# Reading an antibody interface on a cupin domain

An arginine ends the target's sequence and brings a positive charge to a site of exposed strands, oily loop residues and acidic side chains. The target is an (S)-ureidoglycine aminohydrolase cupin domain-containing protein from Pseudomonadota, and the binder is an antibody Fv. Binding was never measured; all structures and outcomes here are computed predictions.

Target sequence: MTIQKFADVTTAELPSLDLPGIDALMKDFATQGTSGAPITFGMFRMSSGEPLAYDYEFDEYKLVLEGEIDVKDESGTTTTFTTGDVIQFAKGDKVVFSSASTGLAFYVAQR

Starting binder: VH: EVQLQQSGTVLARPGTSVKMSCKASGYTSINLIIHWVKQRPGQGLEWIGSILLGYRYSNYKQKFKGKAKLTAVTSASTAYMEVNSLTNEDSAVYYCTRQYLGGNPTYWGQGTLVTVSA VL: DIQMTQTTSSLSASLGDRVTIGCRASQDILIQLNWYQQKPDGAVRLLIYYAQVLESGVPSRFSGSGSGTHFSLTISNLEQEDIGTYFCHQDETHRWTFGSGTKLEIK

Structure prediction before any mutation:
Amino acid sequence: MTIQKFADVTTAELPSLDLPGIDALMKDFATQGTSGAPITFGMFRMSSGEPLAYDYEFDEYKLVLEGEIDVKDESGTTTTFTTGDVIQFAKGDKVVFSSASTGLAFYVAQR
Amino acid sequence: EVQLQQSGTVLARPGTSVKMSCKASGYTSINLIIHWVKQRPGQGLEWIGSILLGYRYSNYKQKFKGKAKLTAVTSASTAYMEVNSLTNEDSAVYYCTRQYLGGNPTYWGQGTLVTVSA
Amino acid sequence: DIQMTQTTSSLSASLGDRVTIGCRASQDILIQLNWYQQKPDGAVRLLIYYAQVLESGVPSRFSGSGSGTHFSLTISNLEQEDIGTYFCHQDETHRWTFGSGTKLEIK
């Protein structure tokens, strides 16, 4: 039994990261794999407020589904990702997330 | 391999305070969360609270608010817990364990034994 | 807070046996269930995260299953080194809770 449906993930209620001043929501929905290099998918919402600095300890792709997410890299360059854009993150990357409004992304991470 | 090194055994008198440390070796991350867990002799594991080192934001189980104080030195990847107004009920092994923000928990420290005696 | 219930407080088994330890959550935690082993000397290590993923360096005779509210840890081919207490743990919320533990002894 390998095919499984995860319904309505794009409209699911996402818990807050509970960081004062930072409006970021996130939920992991499922993991595939039992050892080694599992993959986990979830949803992330970044909204206006204080930016979220994040140090990656794993590889990840985010697909922006609505709105906009700004990502500032270590060089200081900020790139805006909007609907349909994919963001690649590698283990060791140090980034800062923000949004002028709000952005929702689906992600798959090796973790 | 990240290791968590905790400070050594404490013998303390009732009514005093103890401050213990937890260092994550070789690693600096703003997303490092250190959780603290209490285990009394012969008992299970009880979550005390956590601190996110990069932002120094802390969360506490209600019964430990005002009893435990979590602090951190982010550049040293070190978290501290101070437990005040010590009583015999505070005699326990205190573990720290790490989790990265938005990730799974990983390694545990070796524990700090605190013994409170009159 | 989410309550974690382990159905068995202690368990005695023979070398080579297969044992299963259960854990129940008071509400749906999806896959946010971890299993820890505490050795008699007090050392604690992660065995399983996300209900089923084996942590690096953990023997393959350990496995986890379940989702939602019902979870289990299985140890096949029990070895002397498996003596200890096994705790389930939820991290669905930042307010962690643990099961009361299942003490495993080898007879």
């Amino acid at each position: 039994m390998t095919i499984q449906k995860f319904a309505d993930v794009t409209t699911a209620e996402l818990p807050s990261l509970d960081l004062p001043g930072i409006d970021a929501l996130m939920k992991d929905f499922a993991t595939q794999g039992t050892s080694g290099a599992p993959i986990t998918f979830g949803m992330f919402r970044m909204s206006s407020g204080e930016p979220l600095a994040y140090d990656y300890e794993f590889d990840e792709y985010k697909l922006v589904l609505e709105g906009e997410i700004d990502v500032k890299d270590e060089s200081g360059t900020t790139t805006t990702f909007t609907t349909g854009d994919v963001i690649q993150f590698a283990k060791g990357d140090k980034v800062v997330f923000s949004s002028a409004s709000t952005g929702l992304a689906f992600y798959v991470a090796q973790r | 391999e990240v290791q968590l090194q905790q400070s050594g055994t404490v013998l303390a008198r009732p009514g005093t305070s103890v401050k213990m440390s937890c260092k994550a070796s070789g690693y600096t991350s703003i997303n490092l969360i250190i959780h603290w867990v209490k285990q009394r002799p012969g008992q299970g594991l009880e979550w005390i609270g956590s601190i996110l080192l990069g932002y120094r934001y802390s969360n506490y189980k209600q019964k430990f608010k005002g009893k435990a104080k979590l602090t951190a030195v982010t550049s040293a990847s070190t978290a501290y817990m101070e437990v005040n107004s010590l009583t015999n009920e505070d005699s326990a092994v205190y573990y720290c364990t790490r989790q990265y923000l938005g990730g799974n928990p990983t390694y545990w420290g070796q524990g700090t034994l605190v013994t409170v005696s009159a | 807070d989410i309550q974690m219930t382990q159905t068995t407080s202690s368990l005695s088994a023979s070398l080579g046996d297969r044992v299963t330890i259960g854990c129940r959550a008071s509400q749906d935690i999806l896959i946010q269930l971890n299993w820890y082993q505490q050795k008699p000397d007090g050392a604690v290590r992660l065995l399983i995260y996300y209900a089923q993923v084996l942590e690096s360096g953990v023997p393959s005779r350990f496995s986890g299953s379940g989702s939602g509210t019902h979870f289990s840890l299985t140890i096949s081919n029990l070895e002397q080194e498996d003596i200890g207490t096994y705790f389930c743990h939820q991290d669905e919320t930042h307010r962690w809770t643990f099961g009361s533990g299942t003490k495993l002894e080898i007879k």

Numbering runs sequentially along each chain, not by an antibody scheme. Each step mutates the best design so far and is compared with it.

## Light-chain L54D

Should I prioritize light-chain L54D when choosing which binders to make? There is no particular reason to; predicted binding is about the same.

This CDR-L2 leucine shares a backbone-to-backbone hydrogen bond with target T34. Aspartate instead rests against target S35, and heavy-chain L101 loses contact with target L17. The leucine stays.

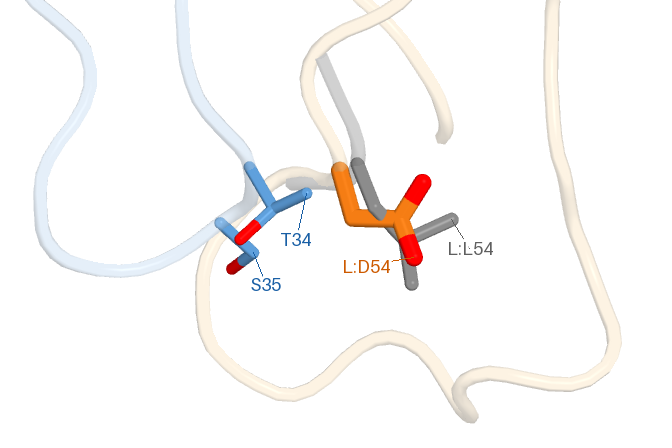
Light-chain L54D near target T34 and S35, with the old side chain gray, the new one orange and target residues blue. In every panel, a dashed line is a polar contact in that particular model; only those that persist from model to model count as bonds in the text.

## Heavy-chain Y55R

Is it true that heavy-chain Y55R would leave binding unaffected? Yes, modelled binding is essentially unaffected.

Arginine preserves the CDR-H2 tyrosine's packing against target I22 but loses its hydrogen bond to the target A53 backbone. Light-chain L30 and I31 gain contact with target F29, which may compensate. The tyrosine stays.

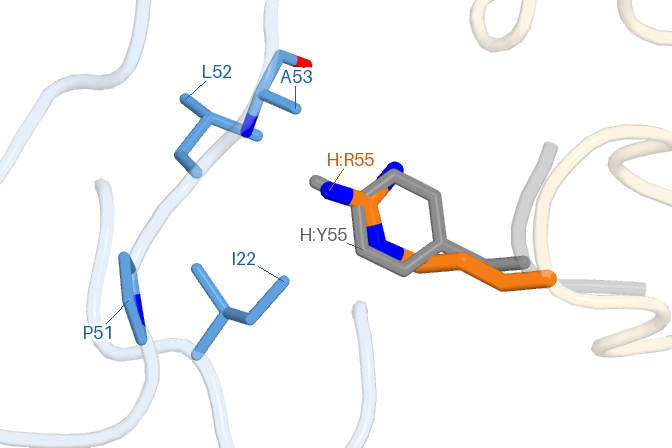
Heavy-chain Y55R with target I22, P51, L52 and A53.

## Heavy-chain L101W

Would heavy-chain L101W bind any differently from the best design so far? Yes, it is predicted to bind more weakly.

This CDR-H3 leucine nestles against target L17, L19 and Y54, and its backbone hydrogen-bonds to that tyrosine. Tryptophan keeps all this and adds target L52, so the contacts do not explain the decline. Its bulk may fit awkwardly.

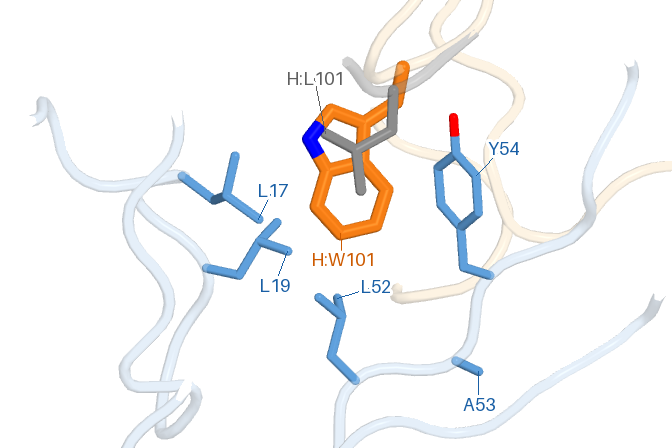
Heavy-chain L101W with target L17, L19, L52 and Y54.

## Heavy-chain I30R/light-chain V53M

Does heavy-chain I30R/light-chain V53M hurt binding? Yes, it hurts predicted binding.

In CDR-H1, arginine still lies against target A53 and D55, but a salt bridge to the aspartate replaces a backbone hydrogen bond. In CDR-L2, methionine meets target F6 where valine met target P38. Heavy-chain Y100 also loses target E57. The new charge pair is evidently not enough, though neither mutation can be blamed alone.

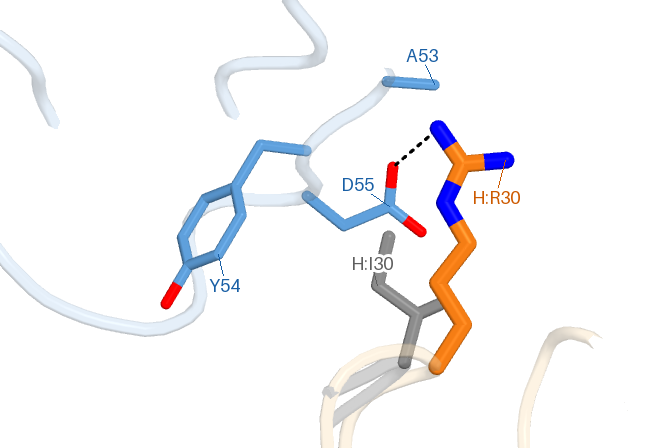
Heavy-chain I30R near target A53, Y54 and D55, with the old binder laid onto the new pose.

## Heavy-chain N31F/Y100F

Should I prioritize heavy-chain N31F/Y100F? No, deprioritize it; predicted binding falls sharply.

Heavy-chain N31 hydrogen-bonds to the backbone of target A53 and D55, while heavy-chain Y100 lies against target E57, F58 and R111. The mutant cannot be placed reliably, so its contacts are unknown. Phenylalanine cannot reproduce asparagine's side-chain hydrogen bonds, a plausible cause, but losing the tyrosine hydroxyl may also matter.

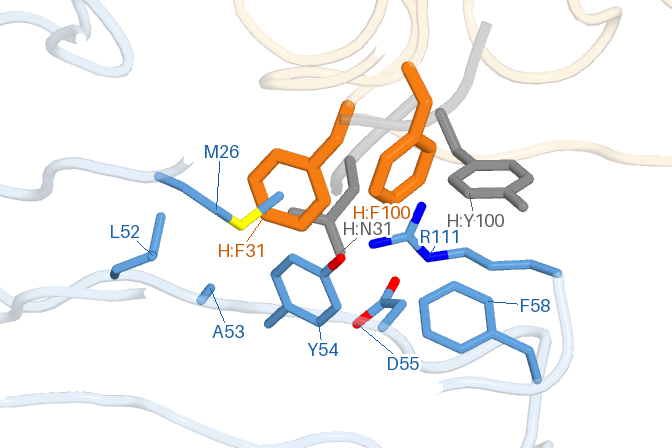
Heavy-chain N31F/Y100F with target A53, Y54, D55, F58 and R111.

## Heavy-chain L101I/G102S

Is it true that heavy-chain L101I/G102S would leave binding unaffected? No, binding is expected to drop greatly.

The leucine sits among target L17, L19 and Y54, and the glycine only grazes target M26, D28 and R111. No trustworthy arrangement emerges for the mutant. Isoleucine branches closer to the backbone and serine is less flexible than glycine, so either might distort CDR-H3.

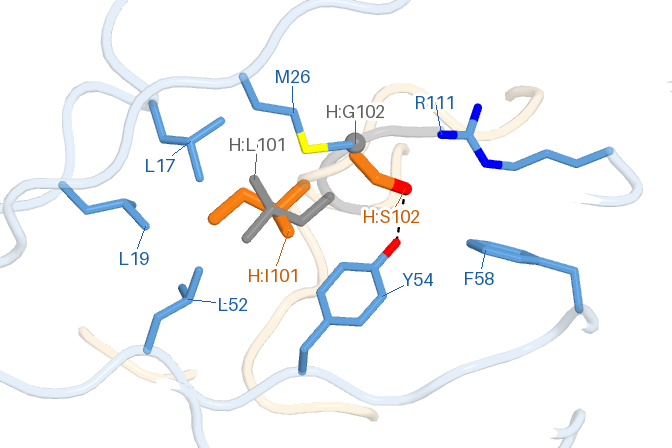
Heavy-chain L101I/G102S with target L17, L19, M26, Y54 and R111.

## Heavy-chain Y100D

Would heavy-chain Y100D bind any differently from the best design so far? Yes, far more weakly in the prediction.

Tyrosine spans target E57, F58 and R111, whereas the aspartate mutant has no dependable placement. A short acid probably gives up that packing while bringing negative charge close to target E57.

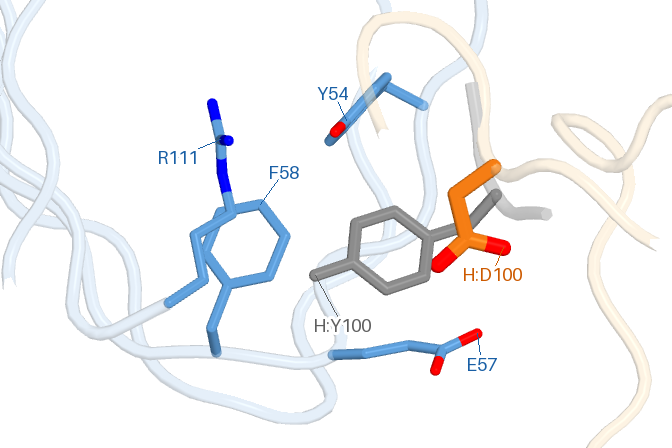
Heavy-chain Y100D with target Y54, E57, F58 and R111.

## Heavy-chain Y57H/G102F

Does heavy-chain Y57H/G102F hurt binding? No, it helps predicted binding, and both mutations are carried forward.

In CDR-H2, histidine retains tyrosine's contact with target P20 and adds a hydrogen bond to the target D18 backbone. In CDR-H3, where glycine hardly reached the surface, phenylalanine settles against target L17, M26 and Y54, and its backbone hydrogen-bonds to target R111. Covering that hydrophobic patch probably helps, although the two contributions cannot be separated.

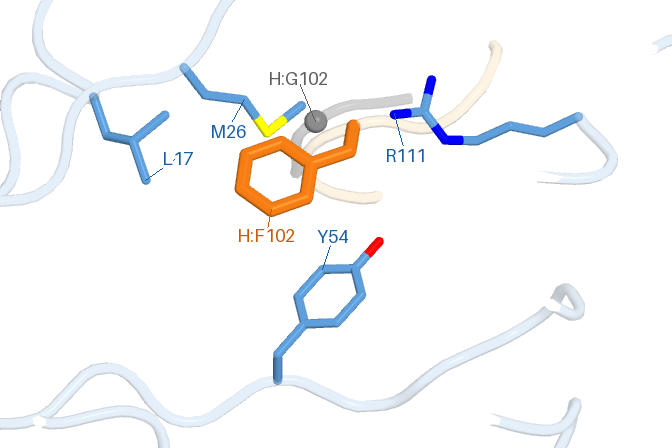
Heavy-chain G102F with target L17, M26, Y54 and R111.

## Heavy-chain G103L

Should I prioritize heavy-chain G103L? Yes; predicted binding rises, and the mutation is kept.

This CDR-H3 glycine has no consistent partner, but leucine reaches target F58 and R111. An aromatic ring and arginine's carbon stem both offer surface suited to a nonpolar side chain, a likely source of the gain. Heavy-chain Y100 also gains packing with target Y54 and a hydrogen bond to the target D55 backbone, while heavy-chain I30 and Y55 lose hydrogen bonds.

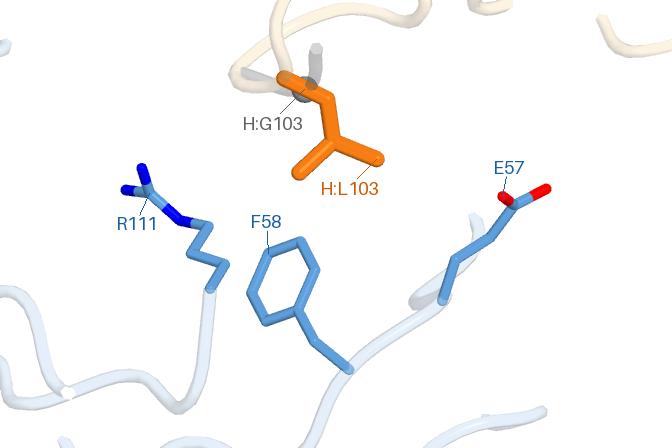
Heavy-chain G103L with target E57, F58 and R111.

## Heavy-chain Y100R/light-chain I31P

Is it true that heavy-chain Y100R/light-chain I31P would leave binding unaffected? Yes, computed binding hardly moves, and the pair is not adopted.

Arginine trades tyrosine's packing and hydrogen bond along target Y54, D55 and E57 for a salt bridge to that glutamate. In CDR-L1, proline only brushes target F29, A30 and T31, where isoleucine sat snugly. The salt bridge may offset lost packing, or each mutation may matter little.

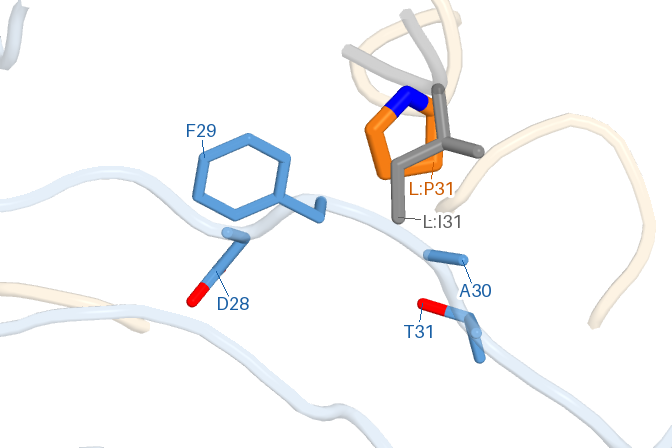
Light-chain I31P with target D28, F29, A30 and T31.

## Heavy-chain L101V/light-chain L30M

Would heavy-chain L101V/light-chain L30M bind any differently from the best design so far? Yes, it is modelled as binding far more weakly.

Valine preserves leucine's packing and backbone hydrogen bond with target Y54. In CDR-L1, methionine keeps target K27 but loses target F29. Light-chain I31 loses that ring too, and light-chain Q52 loses its bond to target G33. These modest shifts do not fully explain so large a fall.

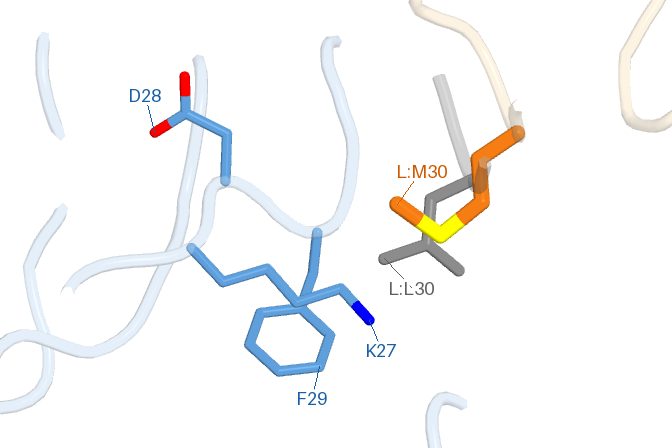
Light-chain L30M with target K27, D28 and F29.

## Heavy-chain Y55E/light-chain Y50M

Does heavy-chain Y55E/light-chain Y50M hurt binding? Yes, it hurts predicted binding badly.

Glutamate gives up the heavy-chain tyrosine's contact with target I22 and finds no lasting replacement. In CDR-L2, methionine touches target D28 and T31 but lacks the light-chain tyrosine's hydrogen bonds to target D28 and R111. Heavy-chain Y27 also loses its bond to target E57. Either mutation could account for much of the decline.

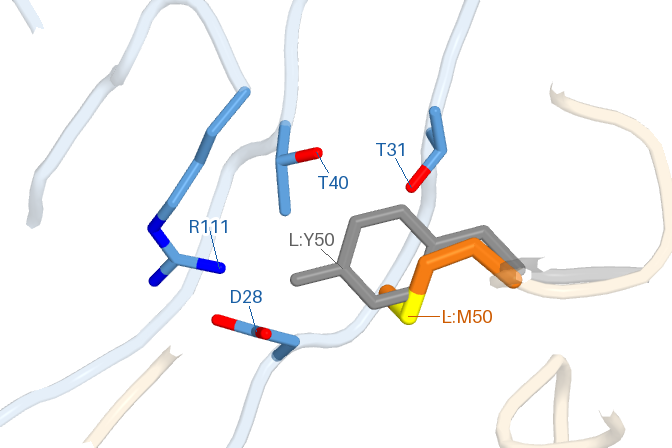
Light-chain Y50M with target D28, T31, T40 and R111.

## Heavy-chain I30V

Should I prioritize heavy-chain I30V? Nothing argues for it; expected binding is essentially unchanged.

Isoleucine rests on target A53, which the shorter valine scarcely reaches. Heavy-chain S29 gains a hydrogen bond to target D55, perhaps balancing the loss. The isoleucine stays.

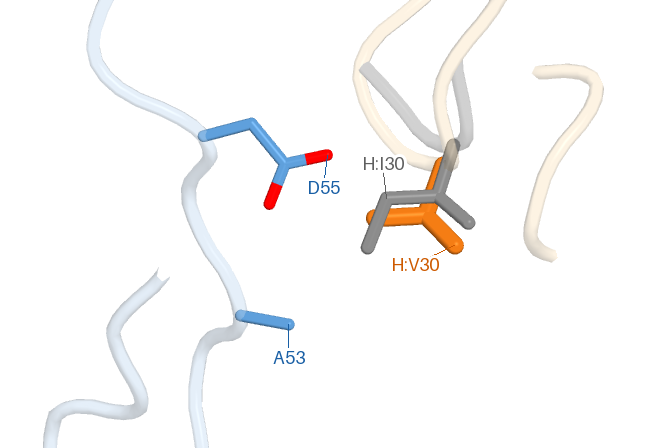
Heavy-chain I30V with target A53 and D55.

## Light-chain Q52I

Is it true that light-chain Q52I would leave binding unaffected? Yes, predicted binding stays about level.

This CDR-L2 glutamine hydrogen-bonds to the backbone of target T31 and G33, whereas isoleucine leans on target T34. Polar and nonpolar contacts seem to serve about equally here. The glutamine stays.

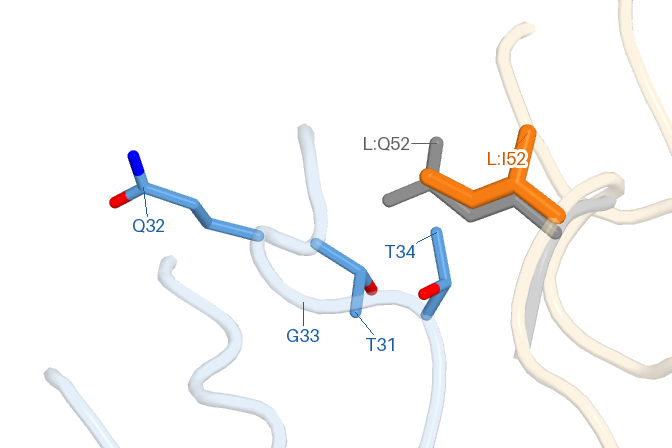
Light-chain Q52I with target T31, Q32, G33 and T34.

## Heavy-chain L101R/light-chain Y49F

Would heavy-chain L101R/light-chain Y49F bind any differently from the best design so far? Yes, it is expected to bind much more weakly.

Arginine keeps the backbone hydrogen bond to target Y54 and bonds to the target L17 backbone. However, it loses leucine's packing against target Y54, a contact heavy-chain Y100 also loses. The light-chain framework mutation removes only a glancing contact with target P38. Charge in a hydrophobic patch is a plausible cause, though it is not tested alone.

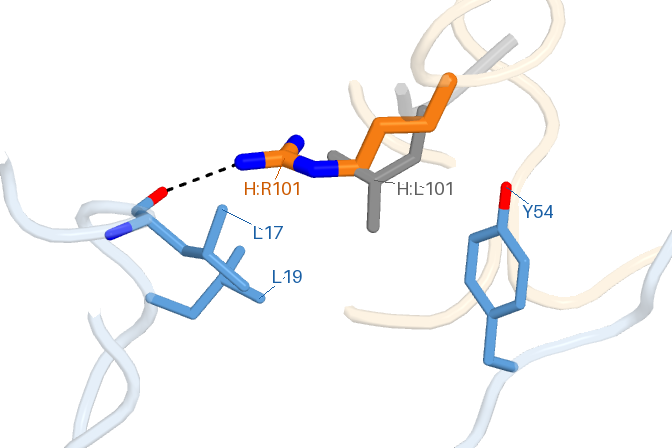
Heavy-chain L101R with target L17, L19 and Y54.

## Heavy-chain F102L/light-chain L30P

Does heavy-chain F102L/light-chain L30P hurt binding? Yes, modelled binding weakens.

The new heavy-chain leucine keeps phenylalanine's contacts with target M26, Y54 and R111 but misses target L17. Proline only skims target K27 and F29, which the light-chain leucine pressed against. Thinner packing at either site may outweigh gains elsewhere, such as heavy-chain S29 bonding to target D55.

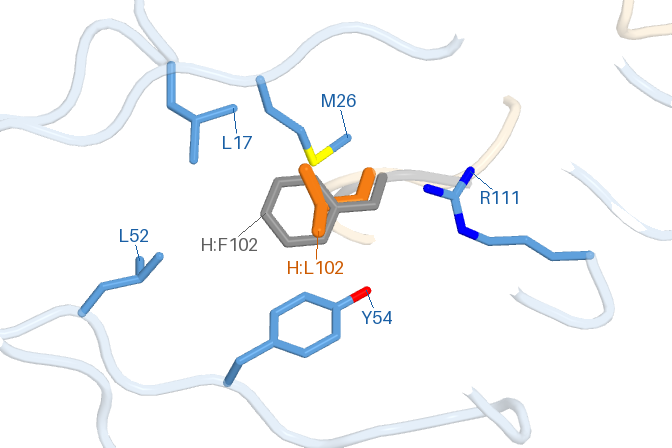
Heavy-chain F102L with target L17, M26, Y54 and R111.

## Heavy-chain L52Y

Should I prioritize heavy-chain L52Y? Yes; predicted binding rises, and the mutation is kept.

Tyrosine retains this CDR-H2 leucine's contact with target L19 and adds a hydrogen bond to the target L17 backbone. A ring tipped with a hydroxyl appears to suit a loop offering both oily side chains and accessible backbone. Heavy-chain Y55 also reaches target L19 and regains its bond to the target A53 backbone.

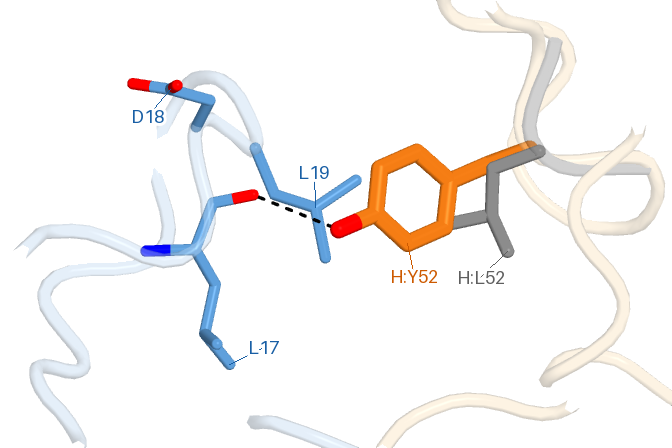
Heavy-chain L52Y with target L17, D18 and L19.

## Heavy-chain L52Y/Y57H/G102F/G103L

The best design overall combines these mutations with the original light chain. It is predicted to bind far better than the starting binder, and its interface is modelled with confidence.

Final binder: VH: EVQLQQSGTVLARPGTSVKMSCKASGYTSINLIIHWVKQRPGQGLEWIGSIYLGYRHSNYKQKFKGKAKLTAVTSASTAYMEVNSLTNEDSAVYYCTRQYLFLNPTYWGQGTLVTVSA VL: DIQMTQTTSSLSASLGDRVTIGCRASQDILIQLNWYQQKPDGAVRLLIYYAQVLESGVPSRFSGSGSGTHFSLTISNLEQEDIGTYFCHQDETHRWTFGSGTKLEIK

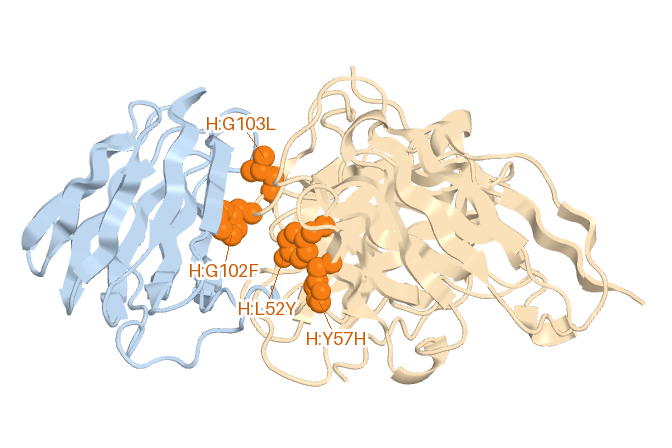
The whole final complex, with the target pale blue, the binder pale orange and side chains that differ from the start as orange spheres.

What does this target want from a binder? The predictions favor a hydrophobic CDR-H3: heavy-chain Y100, L101 and F102 gather around target Y54, the phenylalanine also covers target L17 and M26, and heavy-chain L103 meets target F58 and R111. In CDR-H2, they favor rings that both pack and hydrogen-bond to target backbone, as heavy-chain Y52 and H57 do. Paired mutations suggest, less firmly, keeping hydrogen-bonding side chains at heavy-chain N31 and light-chain Y50, and leucine at light-chain position 30.

The predictions argue against aspartate at heavy-chain position 100 and against replacing heavy-chain L101, where every variant fares worse, although only tryptophan is tried alone. They tolerate the single mutations tried at heavy-chain positions 30 and 55 and light-chain positions 52 and 54. Overall, they favor preserving existing packing while reaching uncovered hydrophobic surface and exposed backbone.